# Side-chain changes in a nanobody against a Marmota monax immunoglobulin domain-containing protein

The target is an immunoglobulin domain-containing protein from Marmota monax.

Target sequence: MLLQASAEEVLEGESLFLRCHGWRNWKIKKVIYYKDDMALKYSYKNQVFSITNASLNDSGSYFCKGLLQKQPCVSEPLRITVIKGELVREKEIVHSRERREDI

Starting nanobody, numbered sequentially along the chain: QVQLQESGGGLVQAGGSLRLSCAASGRTGSLVIMGWFRQAPGKEREFVAAVNLLEGSTYYADSVKGRFTISRDNAKNTVFLQMNSLKPEDTAVYYCAGSDLLGDIDDPEYYQYWGKGTQVTVSS

The predicted pose of the binder on its target:
């Protein structure tokens, strides 16, 4: 079972989207999203968890738990970092160069 | 590790009211559900009420709907059971229960943490 994120680095004030995903397209039910071992959001039918207007406090280690055919499953943790606007401006310039090199 | 402690049990006349409290302590930030079960002498433990701590949804056994209300504080560390219009059939030991997993709401096997129970006695 995997936690998927729209990005691992998110600009302050932007949105972060998280989705718990099971193997073999099996449906996951009663999904709970966690940050730093604190429960944040419940989703009965595994809807996308959205954090709008992300703040620096939304940085952390995220994972999900759920039921796969009544069996408890837990995802591997995923680190999410929310970046300040000033840092983003400098980092965007560097990222653009790195992305072109990585292609 | 979560510890649950009930309070507010006692003796009450039929038609009366009691308010039970359950205080959670320890690593309470992982909790996703808290609720109440009860066990009368010679009976199996039965579901009474529960609250989803993340979205606020409440659940009730049919036998208590309209008479009992479950609620919680803003910190989500304490849940309350307001019991109105009490009947002698409500006499039982009331157990607080909680979990960091949301299974079947009325199935005690999905609850990881349990209080020691508080006696509620409803006299005729």
């Amino acid at each position: 079972m995997l936690l998927q994120a729209s990005a691992e680095e998110v600009l302050e004030g932007e949105s972060l989207f998280l989705r718990c995903h099971g193997w073999r397209n099996w449906k996951i039910k009663k999904v709970i999203y966690y940050k730093d071992d604190m429960a944040l959001k419940y989703s009965y039918k595994n809807q996308v968890f959205s954090i709008t207007n992300a703040s620096l406090n939304d940085s952390g280690s995220y994972f999900c738990k759920g039921l796969l055919q009544k069996q408890p499953c837990v995802s591997e943790p995923l680190r999410i970092t929310v970046i300040k606007g000033e840092l983003v401006r400098e980092k965007e310039i560097v990222h653009s160069r790195e992305r072109r090199e990585d292609i | 590790q979560v510890q649950l402690q009930e309070s507010g049990g006692g003796l009450v006349q039929a038609g009366g009211s009691l308010r039970l409290s359950c205080a959670a302590s320890g690593r309470t930030g992982s909790l996703v559900i808290m609720g109440w079960f009860r066990q009368a002498p010679g009976k199996e433990r039965e579901f009474v009420a529960a609250v989803n701590l993340l979205e606020g949804s409440t659940y009730y056994a049919d036998s208590v709907k309209g008479r009992f209300t479950i609620s919680r504080d803003n910190a989500k560390n304490t849940v309350f059971l307001q019991m109105n219009s009490l009947k002698p059939e409500d006499t039982a030991v009331y157990y607080c229960a909680g979990s960091d997993l949301l299974g079947d709401i009325d199935d005690p096997e999905y609850y990881q943490y349990w209080g020691k129970g508080t006696q509620v006695t409803v006299s005729s």

None of these binders has been made or assayed; all structures and binding effects are predictions.

## S30T/N52G

The S30T/N52G candidate is predicted to bind less strongly than the starting design. Originally, binder Ser30 in CDR1 grazes target Tyr34, Asp37 and Ala39, while binder Asn52 in CDR2 just reaches target Tyr42. The candidate has no reliable placement on the target. Threonine's branch or glycine's flexibility could unsettle these loops, but their effects cannot be separated.

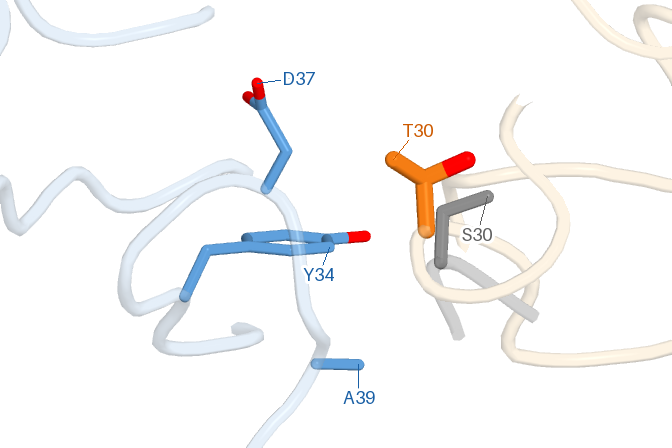
S30T beside target Tyr34, Asp37 and Ala39, with the old side chain gray, the new one orange and target residues blue. In every panel, a dashed line is a polar contact in that particular model; the description keeps to bonds found in a majority of the models.

## L101Q/G103A

In this binder, L101Q/G103A reduces predicted binding. In the starting CDR3, Leu101 rests against target Leu67 and Pro72, and binder Gly103 forms a backbone hydrogen bond to target Lys30. No dependable complex emerges after the changes. Polar glutamine may suit the nonpolar patch poorly, or alanine may restrict the loop.

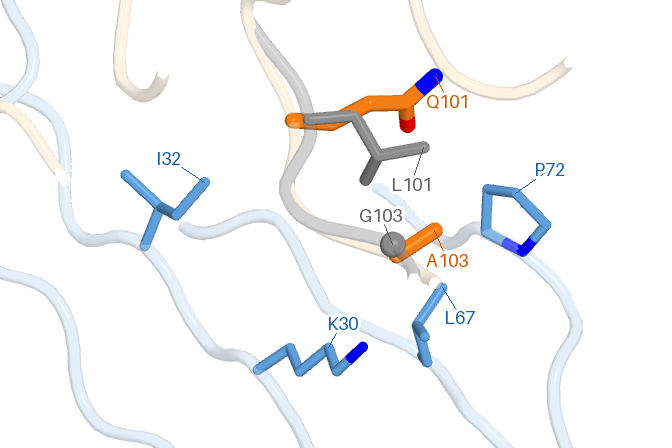
L101Q/G103A with target Lys30, Ile32, Leu67 and Pro72.

## L54Y/G103W

Against the target, L54Y/G103W is computed to perform worse than the starting design. Binder Leu54 originally lies across target Ala39, Lys41 and Tyr42, all on one strand. The candidate's position is uncertain, but either aromatic ring might crowd its site, tyrosine at this strand or tryptophan beside target Lys30.

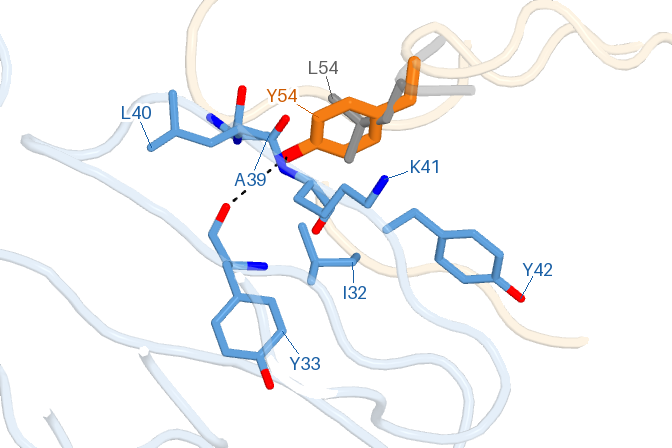
L54Y with target Ile32, Tyr33 and Ala39 through Tyr42.

## N52M/D100V

With N52M/D100V, the binder is expected to bind less tightly, so the starting design stands. Binder Asp100 provides a backbone hydrogen bond to target Tyr34 and a salt bridge with target Lys65. Valine cannot pair with that charge, while methionine replaces the binder's amide near target Tyr42. The resulting complex is too uncertain to interpret.

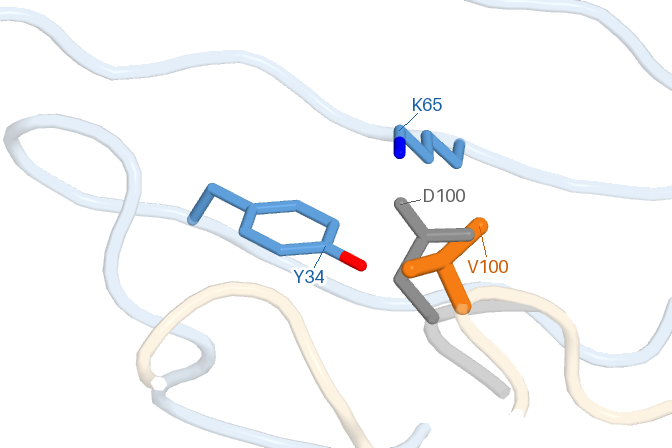
D100V with target Tyr34 and Lys65.

## N52M

The N52M candidate appears, in the prediction, to bind more strongly and becomes the best design so far. Binder Met52 packs against target Tyr42, which asparagine only brushes. A longer, flexible, nonpolar side chain plausibly covers the ring better. This result also points to D100V as the harmful change in the previous pair.

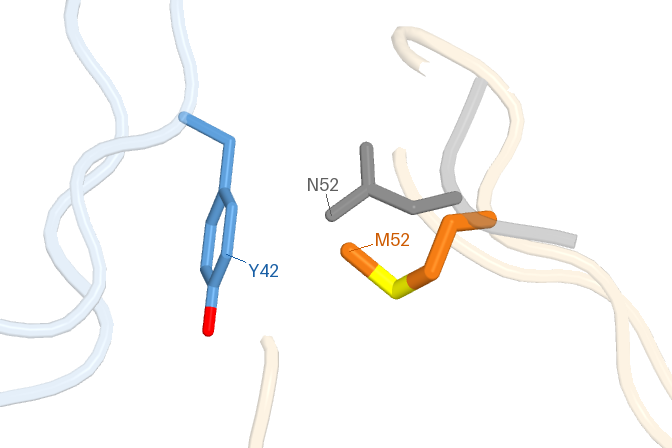
N52M beside target Tyr42.

## S30M/L102I

S30M/L102I greatly boosts predicted binding, and both changes are carried forward. Binder Met30 settles against target Tyr34 and Asp37, where serine makes only glancing contact. Binder Ile102, like leucine before it, lies against target Lys30 and Tyr42. Improved packing may outweigh the loss of the salt bridge between binder Asp104 and target Lys30, although this candidate cannot apportion the credit.

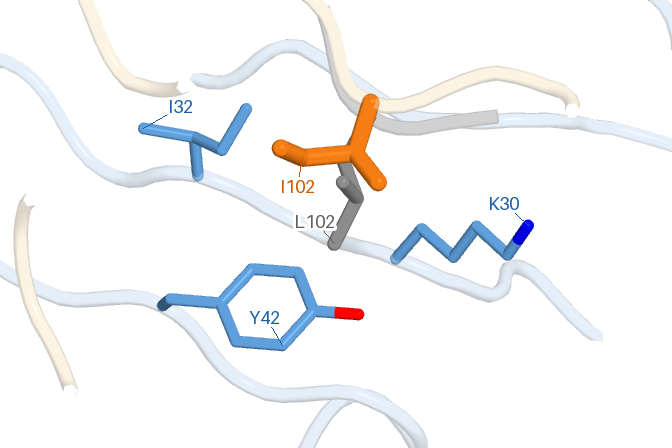
L102I with target Lys30, Ile32 and Tyr42.

## G29H/M30K

The G29H/M30K candidate is modelled to perform far worse than the best design so far, and it cannot be placed reliably. Before the changes, binder Gly29 shares a backbone-to-backbone hydrogen bond with target Ala39. Histidine may obstruct that close approach, while lysine puts a charge where methionine packs against target Tyr34. The nearby negative charge of target Asp37 evidently does not rescue the pair.

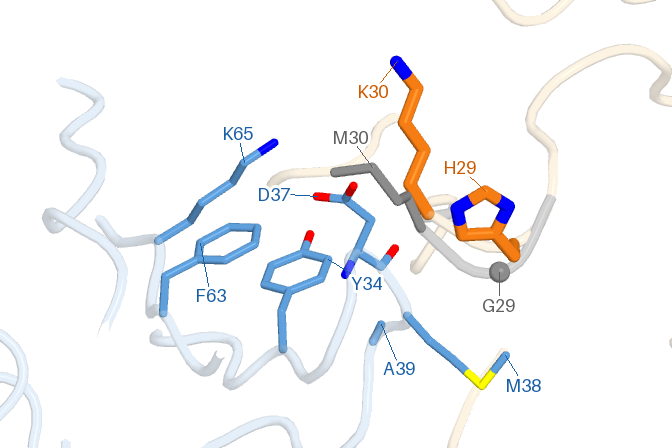
G29H/M30K with target Tyr34, Asp37, Met38, Ala39, Phe63 and Lys65.

## M52F

With M52F, the binder is expected to bind less tightly, and methionine stays. Binder Phe52 still meets target Tyr42, but binder Glu55 loses its packing against that residue. The rigid ring may fit this part of CDR2 less easily than a flexible chain.

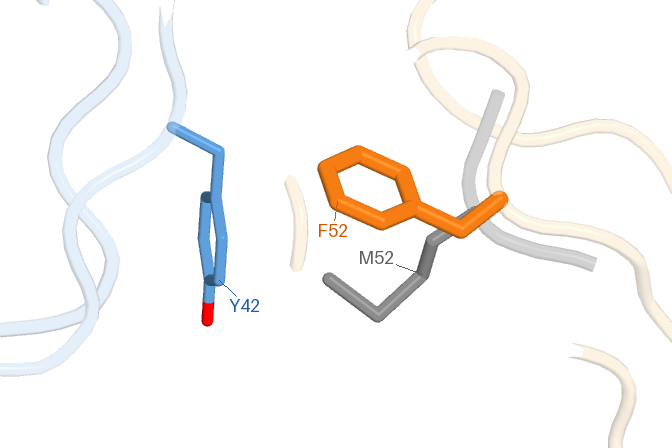
M52F beside target Tyr42.

## R27K/I102Y

The R27K/I102Y candidate is predicted to bind much less strongly than the best design so far. Binder Lys27 preserves arginine's salt bridge with target Asp37. Binder Tyr102 keeps the contacts with target Lys30 and Tyr42 and adds target Ile32. These contacts do not explain the loss, and touching more residues clearly need not improve a design.

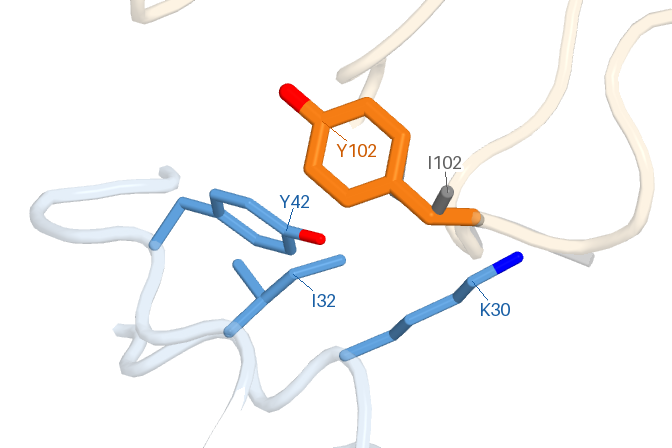
I102Y with target Lys30, Ile32 and Tyr42.

## D104Y

In this binder, D104Y reduces computed binding and is dropped. Binder Asp104 by now only skims target Lys30, and tyrosine makes similarly faint contact with target Lys30 and Lys70. A negative charge near these lysines may help even without a direct salt bridge.

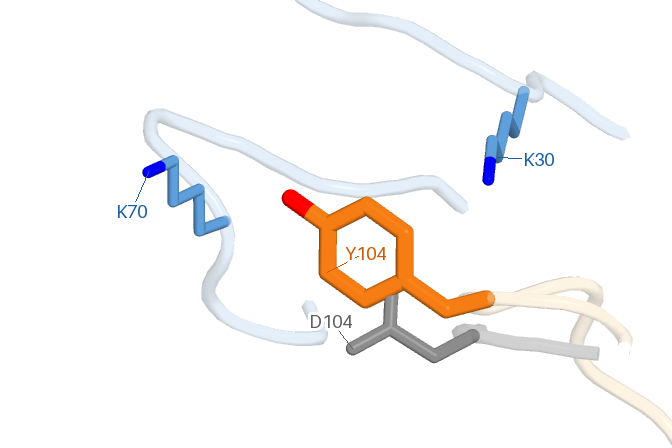
D104Y with target Lys30 and Lys70.

## V32M/L54K

Against the target, V32M/L54K is predicted to fare far worse than the best design so far. In that design, binder Val32 packs against target Ile32, and binder Leu54 spans target Ala39 through Tyr42. The candidate finds no convincing orientation. Methionine may be too long for its site, or the new lysine may be repelled by target Lys41.

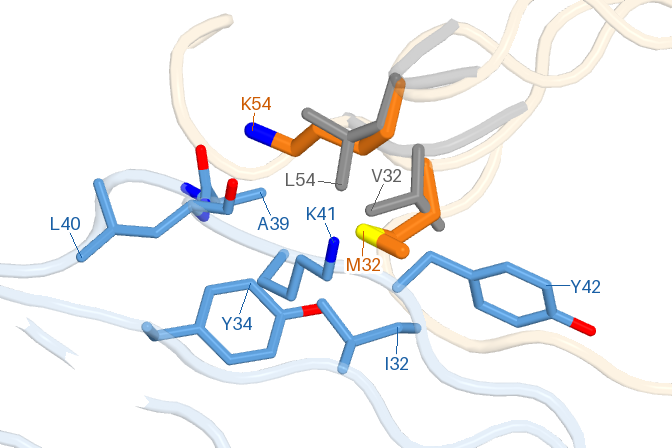
V32M/L54K laid onto the earlier design's pose, with target Ile32, Tyr34 and Ala39 through Tyr42.

## D100S/Q112E

With D100S/Q112E, the binder is expected to bind more tightly, and both changes are kept. Binder Ser100 retains the backbone hydrogen bond to target Tyr34 and trades the salt bridge with target Lys65 for a hydrogen bond. Binder Glu112 just reaches the same lysine, whereas glutamine has no consistent contact. Serine, unlike valine, offers that lysine a polar partner, and glutamate may replace the lost charge, but neither change is tested alone.

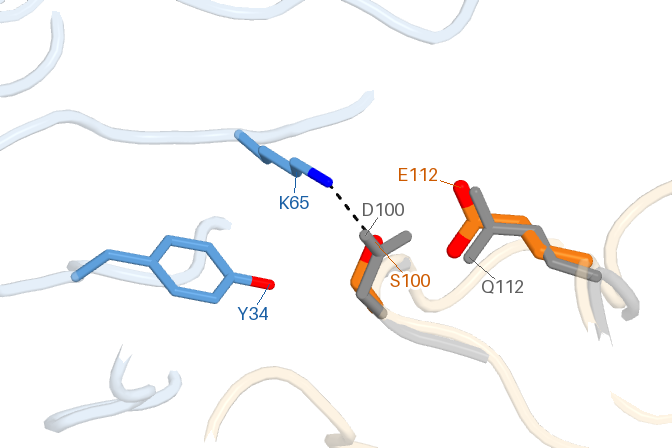
D100S/Q112E with target Tyr34 and Lys65.

## V32N/E112S

The V32N/E112S candidate seems, as modelled, to bind much less strongly than the best design so far. Asparagine puts a polar amide where binder Val32 meets nonpolar target Ile32, and serine removes the binder's charge near target Lys65. Either could contribute, and no trustworthy structure is available to distinguish them.

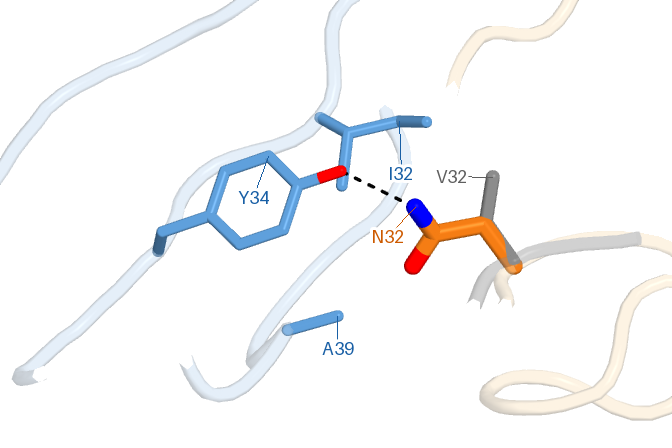
V32N with target Ile32, Tyr34 and Ala39.

## I102L

The reversion I102L reduces predicted binding, so isoleucine remains. Binder Ile102 here packs against target Tyr42, while leucine contacts both that residue and target Lys30. The contacts alone do not account for the preference, which may reflect isoleucine's branching next to the backbone. The result suggests that L102I contributes to the earlier gain from S30M/L102I.

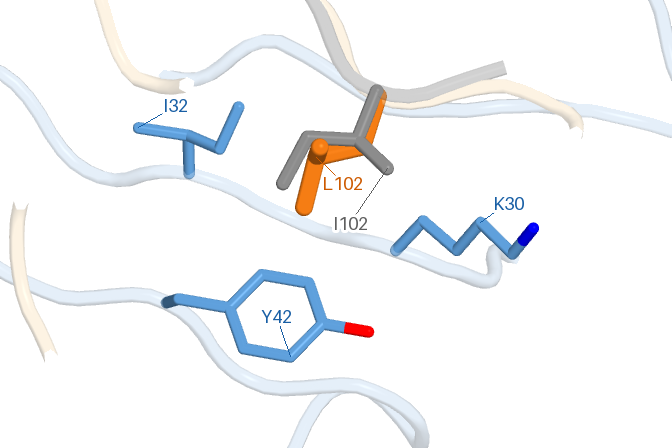
I102L with target Lys30, Ile32 and Tyr42.

## R27H/L54V

R27H/L54V is computed to perform far worse than the best design so far. Binder His27 loses the salt bridge with target Asp37, and the shorter binder Val54 keeps target Ala39 and Lys41 but misses Leu40 and Tyr42. CDR3 is also affected: binder Leu101 leaves target Gly66, and binder Tyr110 loses its hydrogen bond to the backbone of target Lys70. Binder Asp104 regains its salt bridge with target Lys30, apparently too little to compensate.

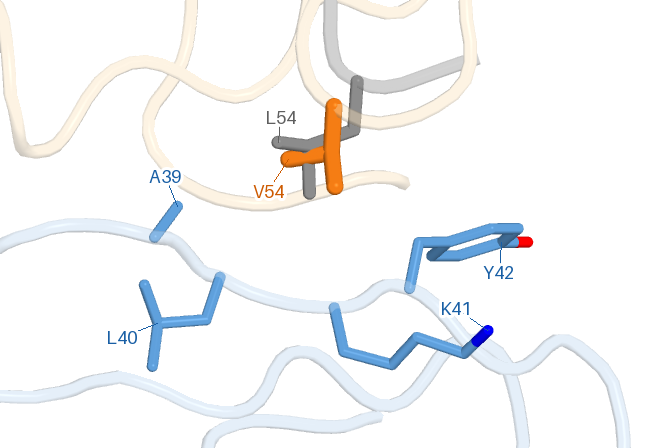
L54V with target Ala39, Leu40, Lys41 and Tyr42.

## G103P

With G103P, the binder is expected to bind much less tightly, and glycine stays. The backbone hydrogen bond from binder Gly103 to target Lys30 gives way to marginal contact. Binder Leu101 also loses its packing against target Gly66 and Leu67, and binder Tyr110 its bond to target Lys70. Proline's constrained backbone probably reshapes CDR3, spreading the effect beyond one position.

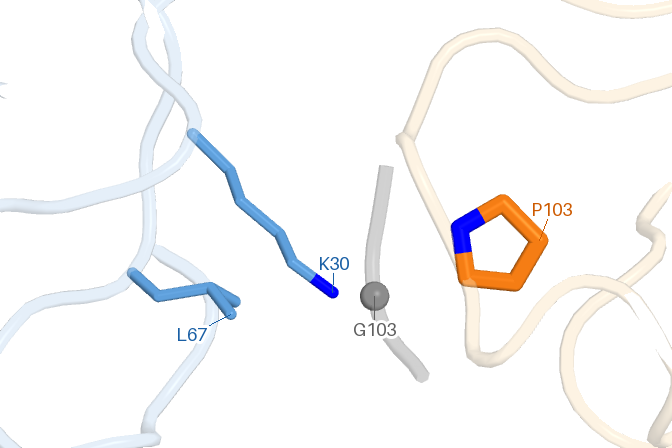
G103P with target Lys30 and Leu67.

## S30M/N52M/D100S/L102I/Q112E

The best design overall carries S30M/N52M/D100S/L102I/Q112E. It is predicted to bind far better than the starting nanobody, with moderate confidence in the modelled interface.

Final sequence: QVQLQESGGGLVQAGGSLRLSCAASGRTGMLVIMGWFRQAPGKEREFVAAVMLLEGSTYYADSVKGRFTISRDNAKNTVFLQMNSLKPEDTAVYYCAGSSLIGDIDDPEYYEYWGKGTQVTVSS

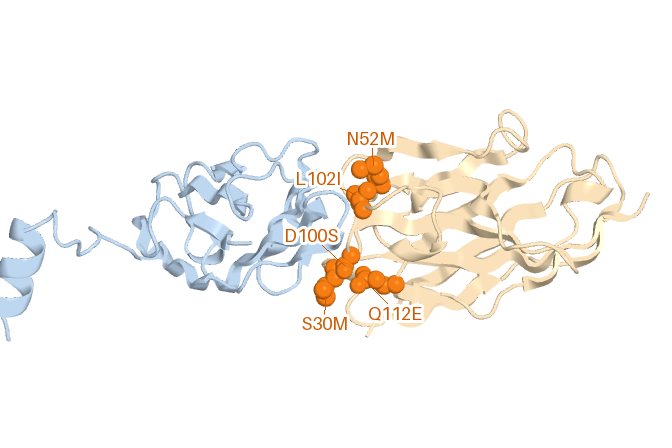
The final complex, with the target pale blue, the binder pale orange and side chains that differ from the start as orange spheres.

The predictions favor a binder that covers the target's strands with medium-sized nonpolar side chains. Binder Met52, Leu54 and Ile102 gather around target Tyr42, binder Val32 meets target Ile32, and binder Leu101 covers target Lys65 through Leu67 and Pro72. Binder Met30 adds packing against target Asp37.

The favored polar contacts join binder Arg27 to target Asp37, binder Ser100 to target Tyr34 and Lys65, and binder Tyr110 to the backbone of target Lys70. Glycines at binder positions 29 and 103 make backbone hydrogen bonds to target Ala39 and Lys30, and acidic residues at binder positions 104 and 112 may complement the target's lysines.

Changes that can be judged individually argue against Phe52, Val100, Leu102, Pro103 and Tyr104 in the binder. Less certainly, because the evidence comes from pairs, the predictions also disfavor enlarging binder Gly29, shortening Leu54, placing tyrosine at position 54 or 102, and introducing polar or charged side chains at positions 30, 32, 54 and 101.